Biochemist: This site on a Thermococcus protein, the Nitrosopumilus output domain-containing protein, mixes acidic and basic helix surfaces with a glycine tail. How does an antibody grip so much charge and bare backbone?

The target: MSDPRVGSAMVTATAKEILRRLGRPFEATITAYLNSKYDKGIEIIEEDPRKFYSALKELFGEFAAKIFIYNLVAELHLPVKSTEIEDLLQILEEYIGG

The starting Fv: VH: EVQLQQSGPELVKPGASVKMSCKASGYDLAYYRMHWVKQKPGQGLEWIGYIYPGKGTIKYNEKFKGKATLTSDKSSSTAYMELSSLTSEDSAVYYCARFRRPYYWGQGTLVTVSA VL: DIVMTQSPATLSVTPGDRVSLSCRASQSIDSELHWYRQKSHESPRLLIKYASTLESGIPSRFSGSGSGSDFTLSINSVEPEDVGVYYCQNDDPSQNTFGSGTKLEIK

In silico complex, binder last:
């Protein structure tokens, strides 16, 4: 079992990597939105991945947001038994702890 | 399987303090917040705060700052809550709970403050 | 601070009735809302998480809907075992708030 502080930091790092592969404007856009709405950066995903998903959905649409979360879970090498967003968010939450 | 076993009922005098326990089994206490909730007889649920042992963080409802003190002992897998300067307003059932899957509530600890 | 307002305070019904319980947040909480039932002399039991996700082991007659600030718990055919007090909860890392509860009674 991993230390929750280590696991949550890996989630943030992986999310940033995926955003950077999509292009720096995407990372900048979501960072600005999160700062405006929650006074937080991308690291909000370590505290409340559902707020992060909500931001993705608002900015890029539901399908893109779901794909992002799926890719995040997959790149963290977490077990994926379902493509349903609720199941993916639960897997992510269990990895972070809480 | 997850279980939260709370310490037994307490009868205490006004002005005293009481410390109750919540022993977690079936998971590692360090990875999850342990929440505490107050329920006065016949009344609703009131959140007191949480302790997150693995991250070393504690959060209190402002109403309970100075009244409740949350601690934990990871080696015994036990969370604690101490209530200080007791008055009749502190007479209630106190629950410990986890608010992540699997969701679980302890059976409650009855505290009765009586002269 | 977020206030959770539940209505009605008491709901008296006949078995088989379809009922709806309301929970309103004083500001948007997205879908970070959970529903519990507390039977007499028992700890609360989770029914619905994240506004609409049914907890494992909860009968399918229970459902949840809503997002933002306006939420509903529905029971499509009330059974006698459903008697109890129903609480909504906003579970957020920065704060936690319970509603005042709705007592469900059988006539």
């Amino acid at each position: 079992m991993s230390d929750p502080r280590v696991g949550s930091a890996m989630v943030t790092a992986t999310a940033k990597e995926i955003l950077r592969r999509l292009g720096r404007p995407f990372e900048a856009t979501i960072t600005a939105y999160l700062n405006s709405k929650y006074d937080k950066g991308i690291e909000i995903i370590e505290e409340d991945p559902r707020k992060f998903y909500s931001a993705l959905k608002e900015l890029f649409g539901e399908f893109a947001a779901k794909i992002f979360i799926y890719n995040l879970v997959a790149e963290l090498h977490l077990p994926v038994k379902s493509t349903e967003i609720e199941d993916l968010l639960q897997i992510l939450e269990e990895y972070i702890g809480g | 399987e997850v279980q939260l076993q709370q310490s037994g009922p307490e009868l205490v005098k006004p002005g005293a303090s009481v410390k109750m326990s919540c022993k977690a089994s079936g998971y590692d206490l360090a990875y999850y917040r342990m929440h505490w909730v107050k329920q006065k007889p016949g009344q609703g649920l009131e959140w007191i705060g949480y302790i997150y042992p693995g991250k070393g963080t504690i959060k209190y409802n402002e109403k309970f700052k100075g009244k409740a003190t949350l601690t934990s002992d990871k080696s015994s897998s036990t969370a604690y809550m101490e209530l200080s300067s007791l008055t009749s307003e502190d007479s209630a059932v106190y629950y410990c709970a986890r608010f992540r899957r699997p969701y679980y509530w302890g059976q409650g600890t009855l505290v009765t403050v009586s002269a | 601070d977020i206030v959770m307002t539940q209505s009605p305070a008491t709901l008296s019904v006949t078995p088989g009735d379809r009922v709806s319980l309301s929970c309103r947040a004083s500001q948007s909480i997205d879908s970070e809302l959970h529903w519990y039932r507390q039977k007499s002399h028992e700890s609360p039991r989770l029914l619905i998480k994240y506004a609409s996700t049914l907890e494992s082991g909860i009968p399918s007659r229970f459902s949840g809907s809503g997002s933002g600030s306006d939420f509903t718990l529905s029971i499509n055919s009330v059974e006698p075992e459903d008697v109890g007090v129903y609480y909504c909860q906003n579970d957020d890392p920065s704060q936690n708030t319970f509603g005042s509860g709705t007592k469900l009674e059988i006539k």

Structural biologist: Every structure and outcome here is a computed prediction, untested by experiment. Numbering is sequential along each chain; binder residues carry VH or VL, and the rest are the target's.

Biochemist: VH Y52 hydrogen-bonds to G98's backbone, and VL E32 sits near the like-charged D48. True or false: with VH Y52H and VL E32D, predicted binding falls below the starting design's.

Structural biologist: True, far below. No reliable pose emerges, so the cause is unclear.

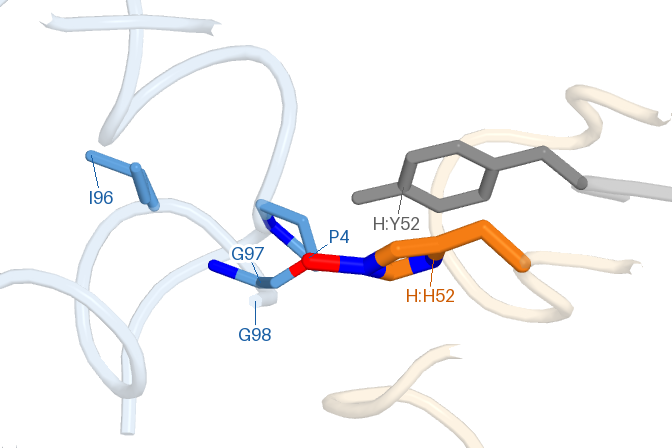
VH Y52H near P4 and I96 to G98, with old side chains gray, new ones orange and target residues blue. Only one of the repeated predictions is pictured each time, with dashes for its possible hydrogen bonds; the text counts only contacts that most of the models share.

Biochemist: VH Y31 covers M1 to P4, and VL D92 pairs with K51. True or false: VH Y31H with VL D92E strengthens predicted binding.

Structural biologist: False; it is essentially unchanged. Histidine keeps P4 and the backbone bond to G98, trading M1 to D3 for G97 and E94's backbone. Glutamate preserves the salt bridge. The starting design stays.

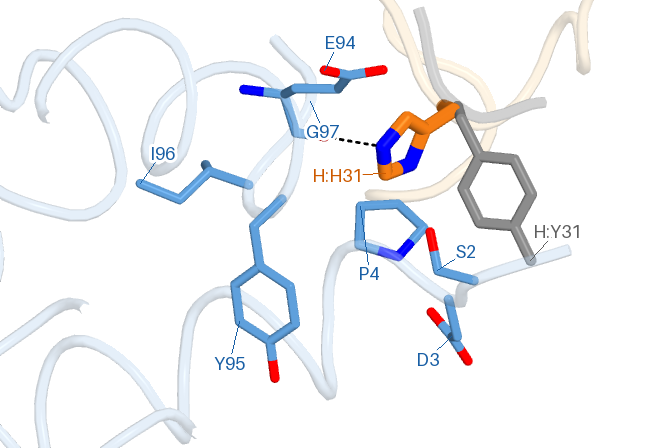
VH Y31H near S2 to P4 and E94 to G97.

Biochemist: VH Y32 rests on G97 and G98, and VH R33 hydrogen-bonds to G98. Is VH Y32I with VH R33N a predicted improvement?

Structural biologist: No, a regression, with uncertain docking. Both mutations may disturb the hold on the tail.

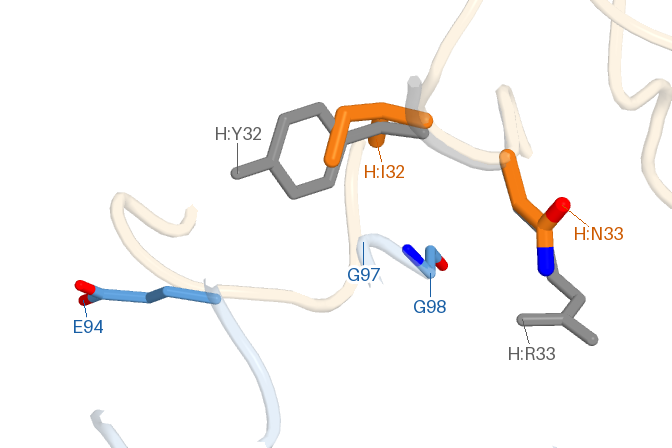
VH Y32I and R33N overlaid on the earlier pose, near E94, G97 and G98.

Biochemist: VL Y50 lies against R50 and hydrogen-bonds to E93. True or false: VL Y50I, plus VH Y32F beside the tail, binds less tightly in the prediction.

Structural biologist: True, much less, and its placement is unresolved. Isoleucine cannot make that hydrogen bond, though either mutation could be responsible.

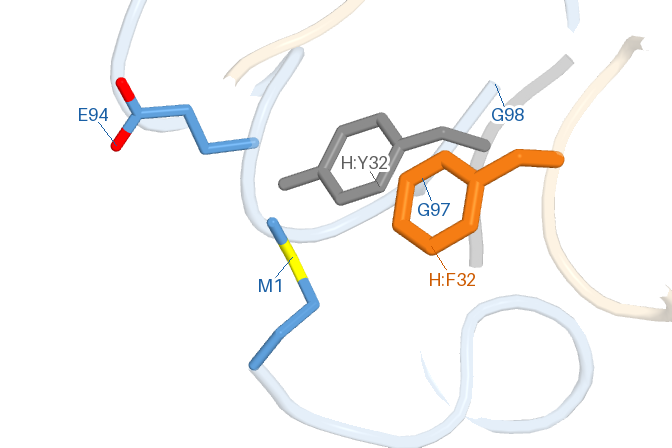
VH Y32F near M1, E94, G97 and G98.

Biochemist: VH Y52 bonds to G98, while VH G56 has no steady contact. True or false: with VH Y52F and VH G56D, modelled binding drops.

Structural biologist: False; it improves, making this the best design so far. Phenylalanine covers G97 and G98, aspartate forms a salt bridge with R5, and VH K55 gains hydrogen bonds to R5 and I96. The charge pair plausibly helps, but neither mutation is tested alone.

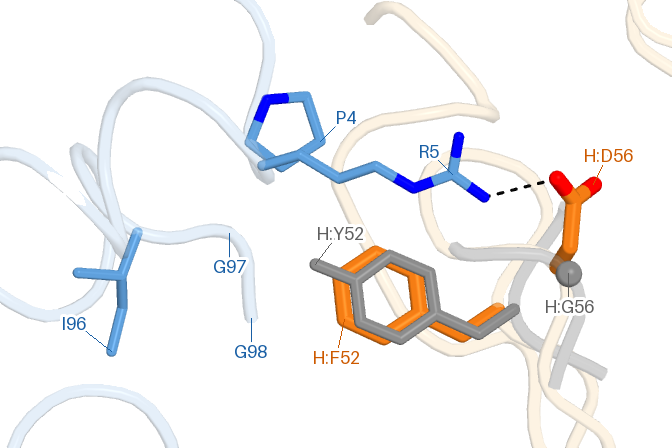
VH Y52F and G56D near P4, R5 and I96 to G98.

Biochemist: VH G54 grazes P4 and R5; VH R100 now pairs with E93 and touches G98. True or false: VH G54D with VH R100T strengthens predicted binding.

Structural biologist: False; it is about level, so neither is kept. The pose shifts, with threonine hydrogen-bonding to E47, perhaps compensating, and aspartate finding no lasting partner.

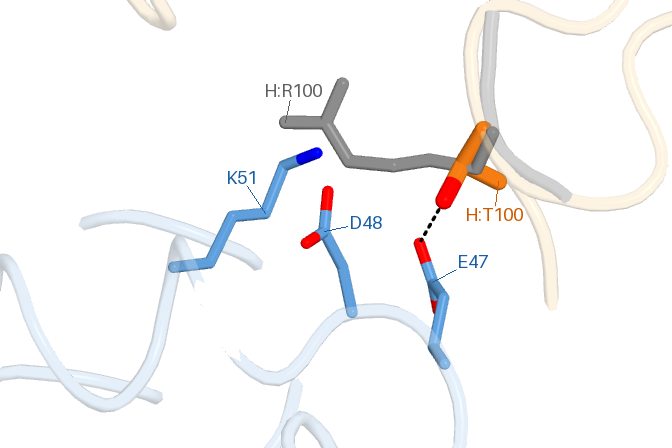
VH R100T near E47, D48 and K51, with the old binder overlaid on the new pose.

Biochemist: VH R33 still holds G98, and VL E32 still neighbours D48. Does VH R33W with VL E32V improve computed binding?

Structural biologist: No, it weakens. In a different pose, tryptophan lies on Q90, E93 and E94, while valine only brushes R50. The new packing apparently cannot replace the old grip.

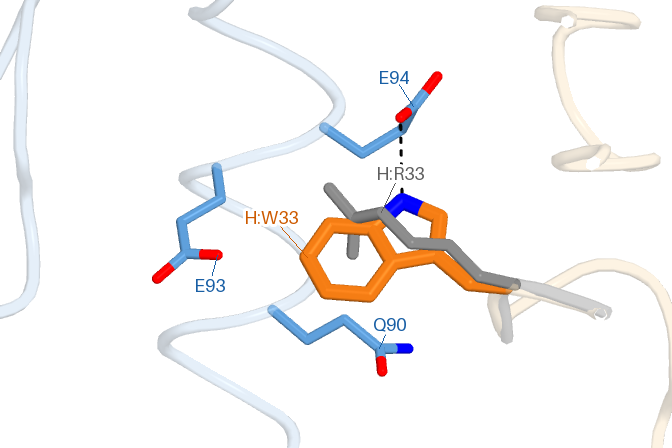
VH R33W near Q90, E93 and E94, with the old binder overlaid on the new pose.

Biochemist: Take VH G54L, at the glycine skirting P4 and R5, with VL E32D, beside D48. True or false: this mutant is predicted to bind less tightly.

Structural biologist: True, far less, with no dependable pose. Leucine may crowd the site, but VL E32D has now appeared in two steep losses.

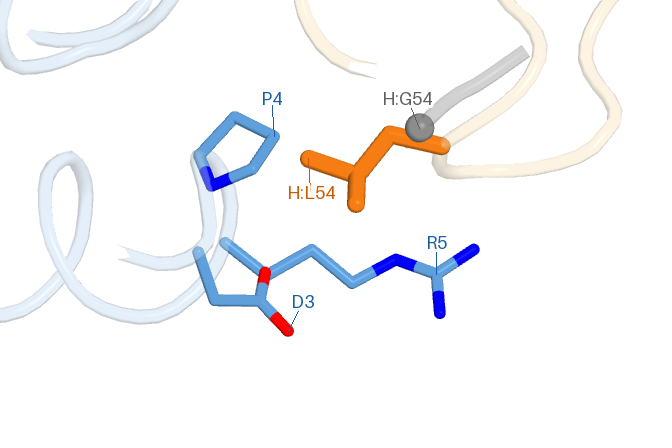
VH G54L overlaid on the earlier pose, near D3, P4 and R5.

Biochemist: VH Y32 touches G98; VH K55 touches P4 and hydrogen-bonds to R5, S8 and I96. True or false: with VH Y32L and VH K55M, expected binding declines.

Structural biologist: True, sharply, and the docking is unclear. Methionine has similar reach but no amine to donate hydrogen bonds, which may matter.

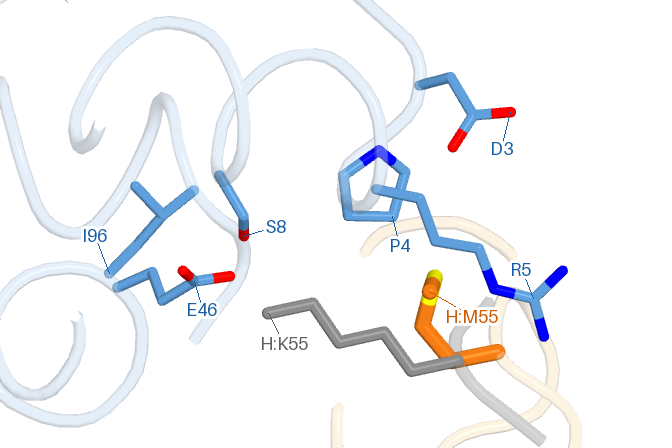
VH K55M overlaid on the earlier pose, near D3 to R5, S8, E46 and I96.

Biochemist: VH Y31 spans M1 to P4, and VH R100 pairs with E93. True or false: VH Y31V with VH R100N strengthens modelled binding.

Structural biologist: False; it gets much weaker, without a credible pose. Since the mutant with VH R100T held level, I suspect the missing ring.

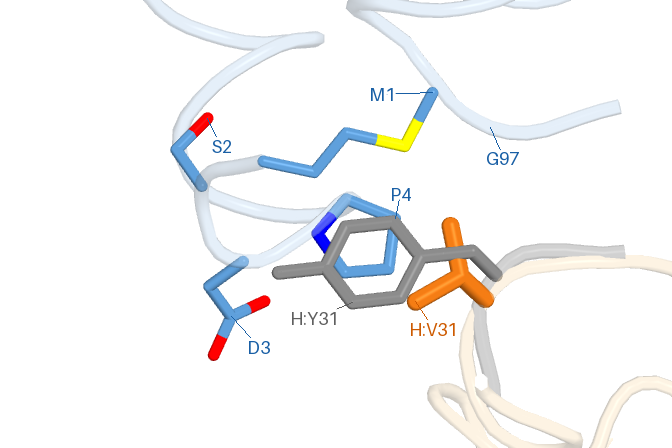
VH Y31V overlaid on the earlier pose, near M1 to P4 and G97.

Biochemist: VL D30 pairs with K37 and hydrogen-bonds to Y38. Is VL D30N, with VH R33Q at the G98 contact, a predicted improvement?

Structural biologist: No, a large regression, with no trustworthy placement. Each mutation removes a charge, and asparagine cannot form the K37 salt bridge, but their effects are inseparable.

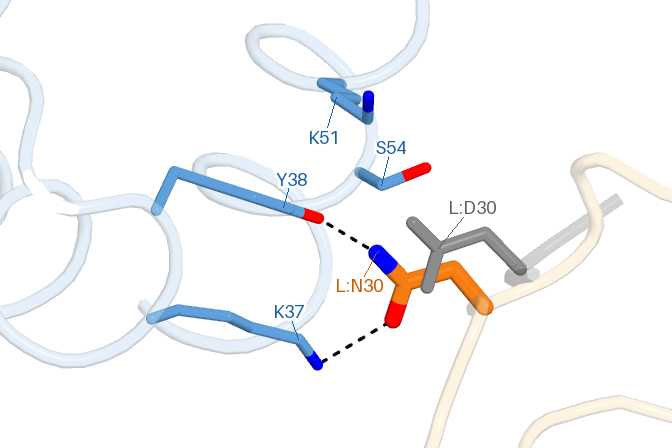
VL D30N near K37, Y38, K51 and S54.

Biochemist: VH P53 makes no steady contact. True or false: VH P53S is predicted to bind less tightly than the best design so far.

Structural biologist: False; it binds more tightly in the model and is kept. Serine makes no steady contact either, while VH K55 settles against R5 and VH F52 leaves G98. Removing proline may relax CDR-H2.

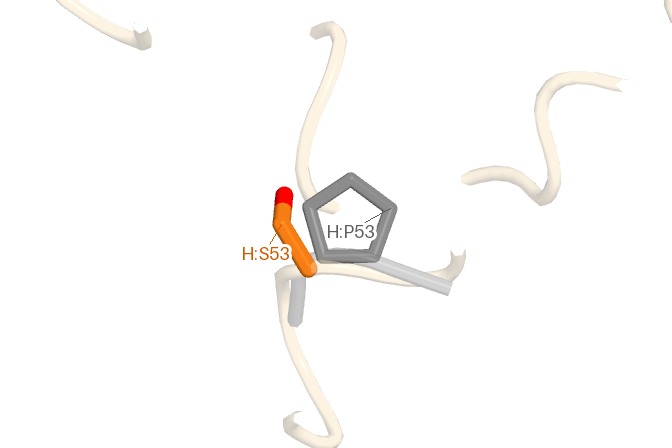
VH P53S, with no target residue close enough to draw.

Biochemist: VH R100 touches G98, and VL Y50 contacts R50 and E93. True or false: with VH R100Y and VL Y50H, predicted binding no longer measures up.

Structural biologist: True, by a wide margin, and the pose is undetermined. Both mutants replacing VL Y50 fare badly, hinting that tyrosine suits R50, though each carries another mutation.

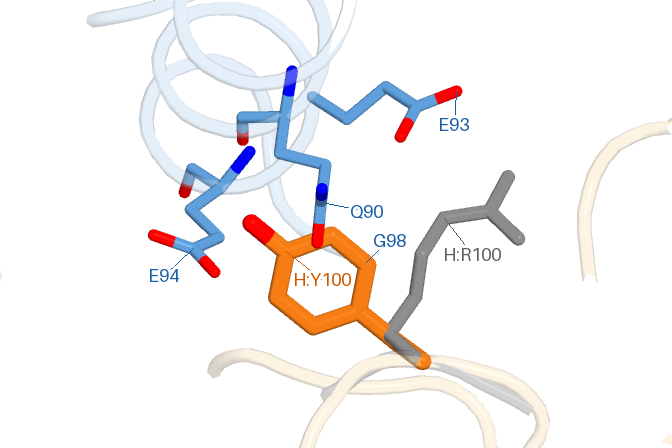
VH R100Y overlaid on the earlier pose, near Q90, E93, E94 and G98.

Biochemist: VH Y32 rests on G98, and VH P102 has no steady partner. True or false: VH Y32V with VH P102N strengthens computed binding.

Structural biologist: True, and both are carried forward. Valine hardly reaches G98 and asparagine has no regular contact. However, VH R33 switches its hydrogen bond from G98 to E47's backbone, VH R100 leaves G98 to pair with D48, and VH F52 regains G98. The gain looks indirect, perhaps from loop rearrangement.

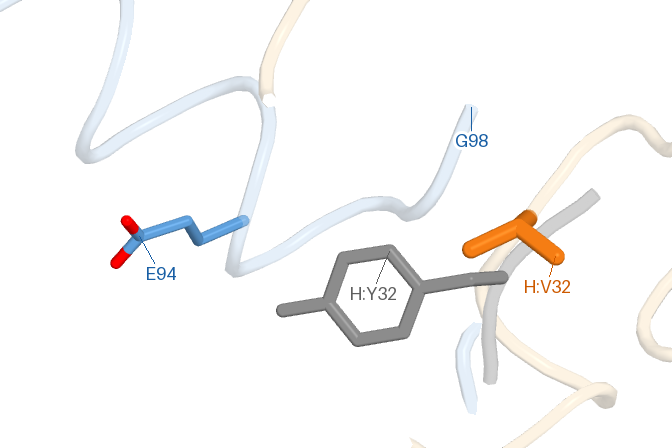
VH Y32V near E94 and G98.

Biochemist: VH K55 now hydrogen-bonds to S8 and the backbones of E46 and I96, while VH D56 pairs with R5. Does VH K55N with VH D56Q improve predicted binding?

Structural biologist: No, it is far worse, and no convincing pose forms. Asparagine is probably too short for those partners, and glutamine lacks the charge for R5.

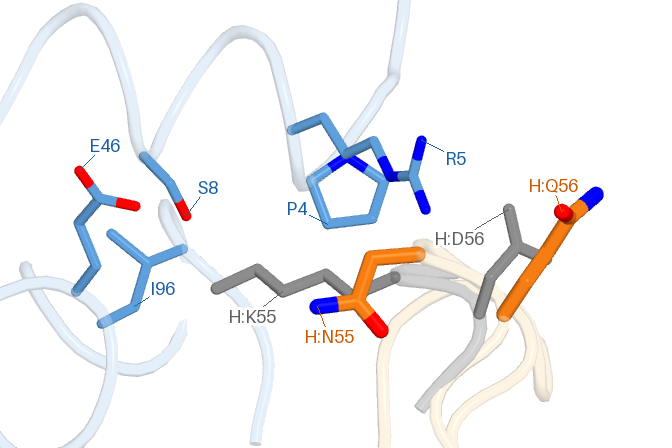
VH K55N and D56Q overlaid on the earlier pose, near P4, R5, S8, E46 and I96.

Biochemist: VH Y31 covers S2 to P4 and G97. True or false: VH Y31N alone binds less tightly in the model.

Structural biologist: True. Asparagine keeps P4 and the backbone bond to G98 but loses S2, D3 and G97, and VH R33 releases E47. A ring seems useful here, consistent with histidine being tolerated earlier.

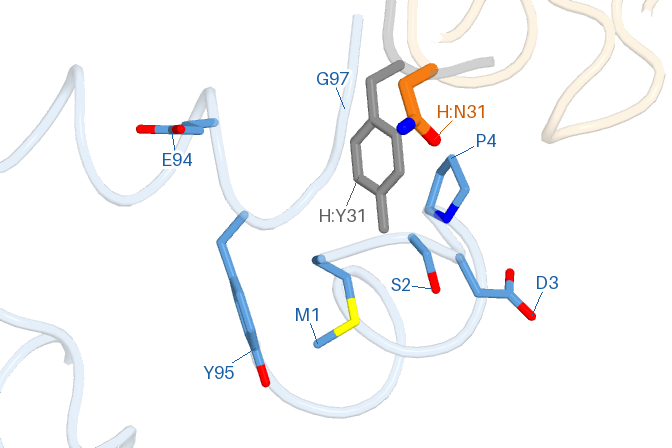
VH Y31N near M1 to P4, E94, Y95 and G97.

Biochemist: Which design comes out best?

Structural biologist: The one with VH Y32V, Y52F, P53S, G56D and P102N. Its interface is confidently modelled, and its predicted binding far exceeds the starting design's.

Its sequence: VH: EVQLQQSGPELVKPGASVKMSCKASGYDLAYVRMHWVKQKPGQGLEWIGYIFSGKDTIKYNEKFKGKATLTSDKSSSTAYMELSSLTSEDSAVYYCARFRRNYYWGQGTLVTVSA VL: DIVMTQSPATLSVTPGDRVSLSCRASQSIDSELHWYRQKSHESPRLLIKYASTLESGIPSRFSGSGSGSDFTLSINSVEPEDVGVYYCQNDDPSQNTFGSGTKLEIK

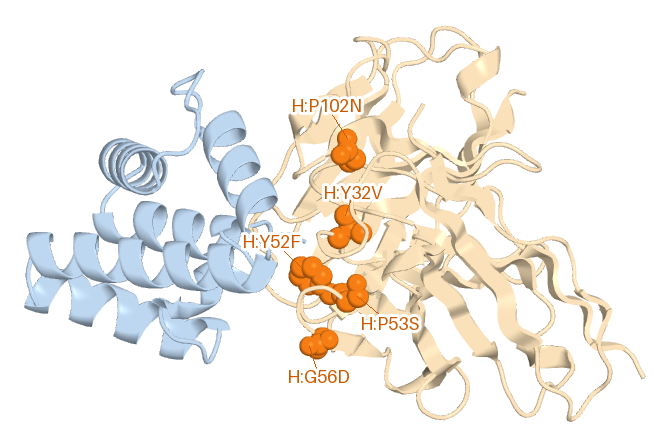
The final complex, target pale blue and binder pale orange, with changed side chains as orange spheres.

Biochemist: So what does this target want?

Structural biologist: The predictions favor rings at VH 31 and VH 52 against the target's two ends, lysine at VH 55 reaching S8 and backbone carbonyls, and aspartate at VH 56 facing R5. Arginines at VH 33 and VH 100 engage E47 and D48. Acids at VL 30, VL 32 and VL 92 meet K37 and K51, and VL Y50 lies against R50. Serine is preferred to proline at VH 53. Avoid asparagine at VH 31, and be wary of shortening VL E32 or removing the charges at VH 33, VH 55, VH 56 and VL 30, although those warnings rest on paired mutations.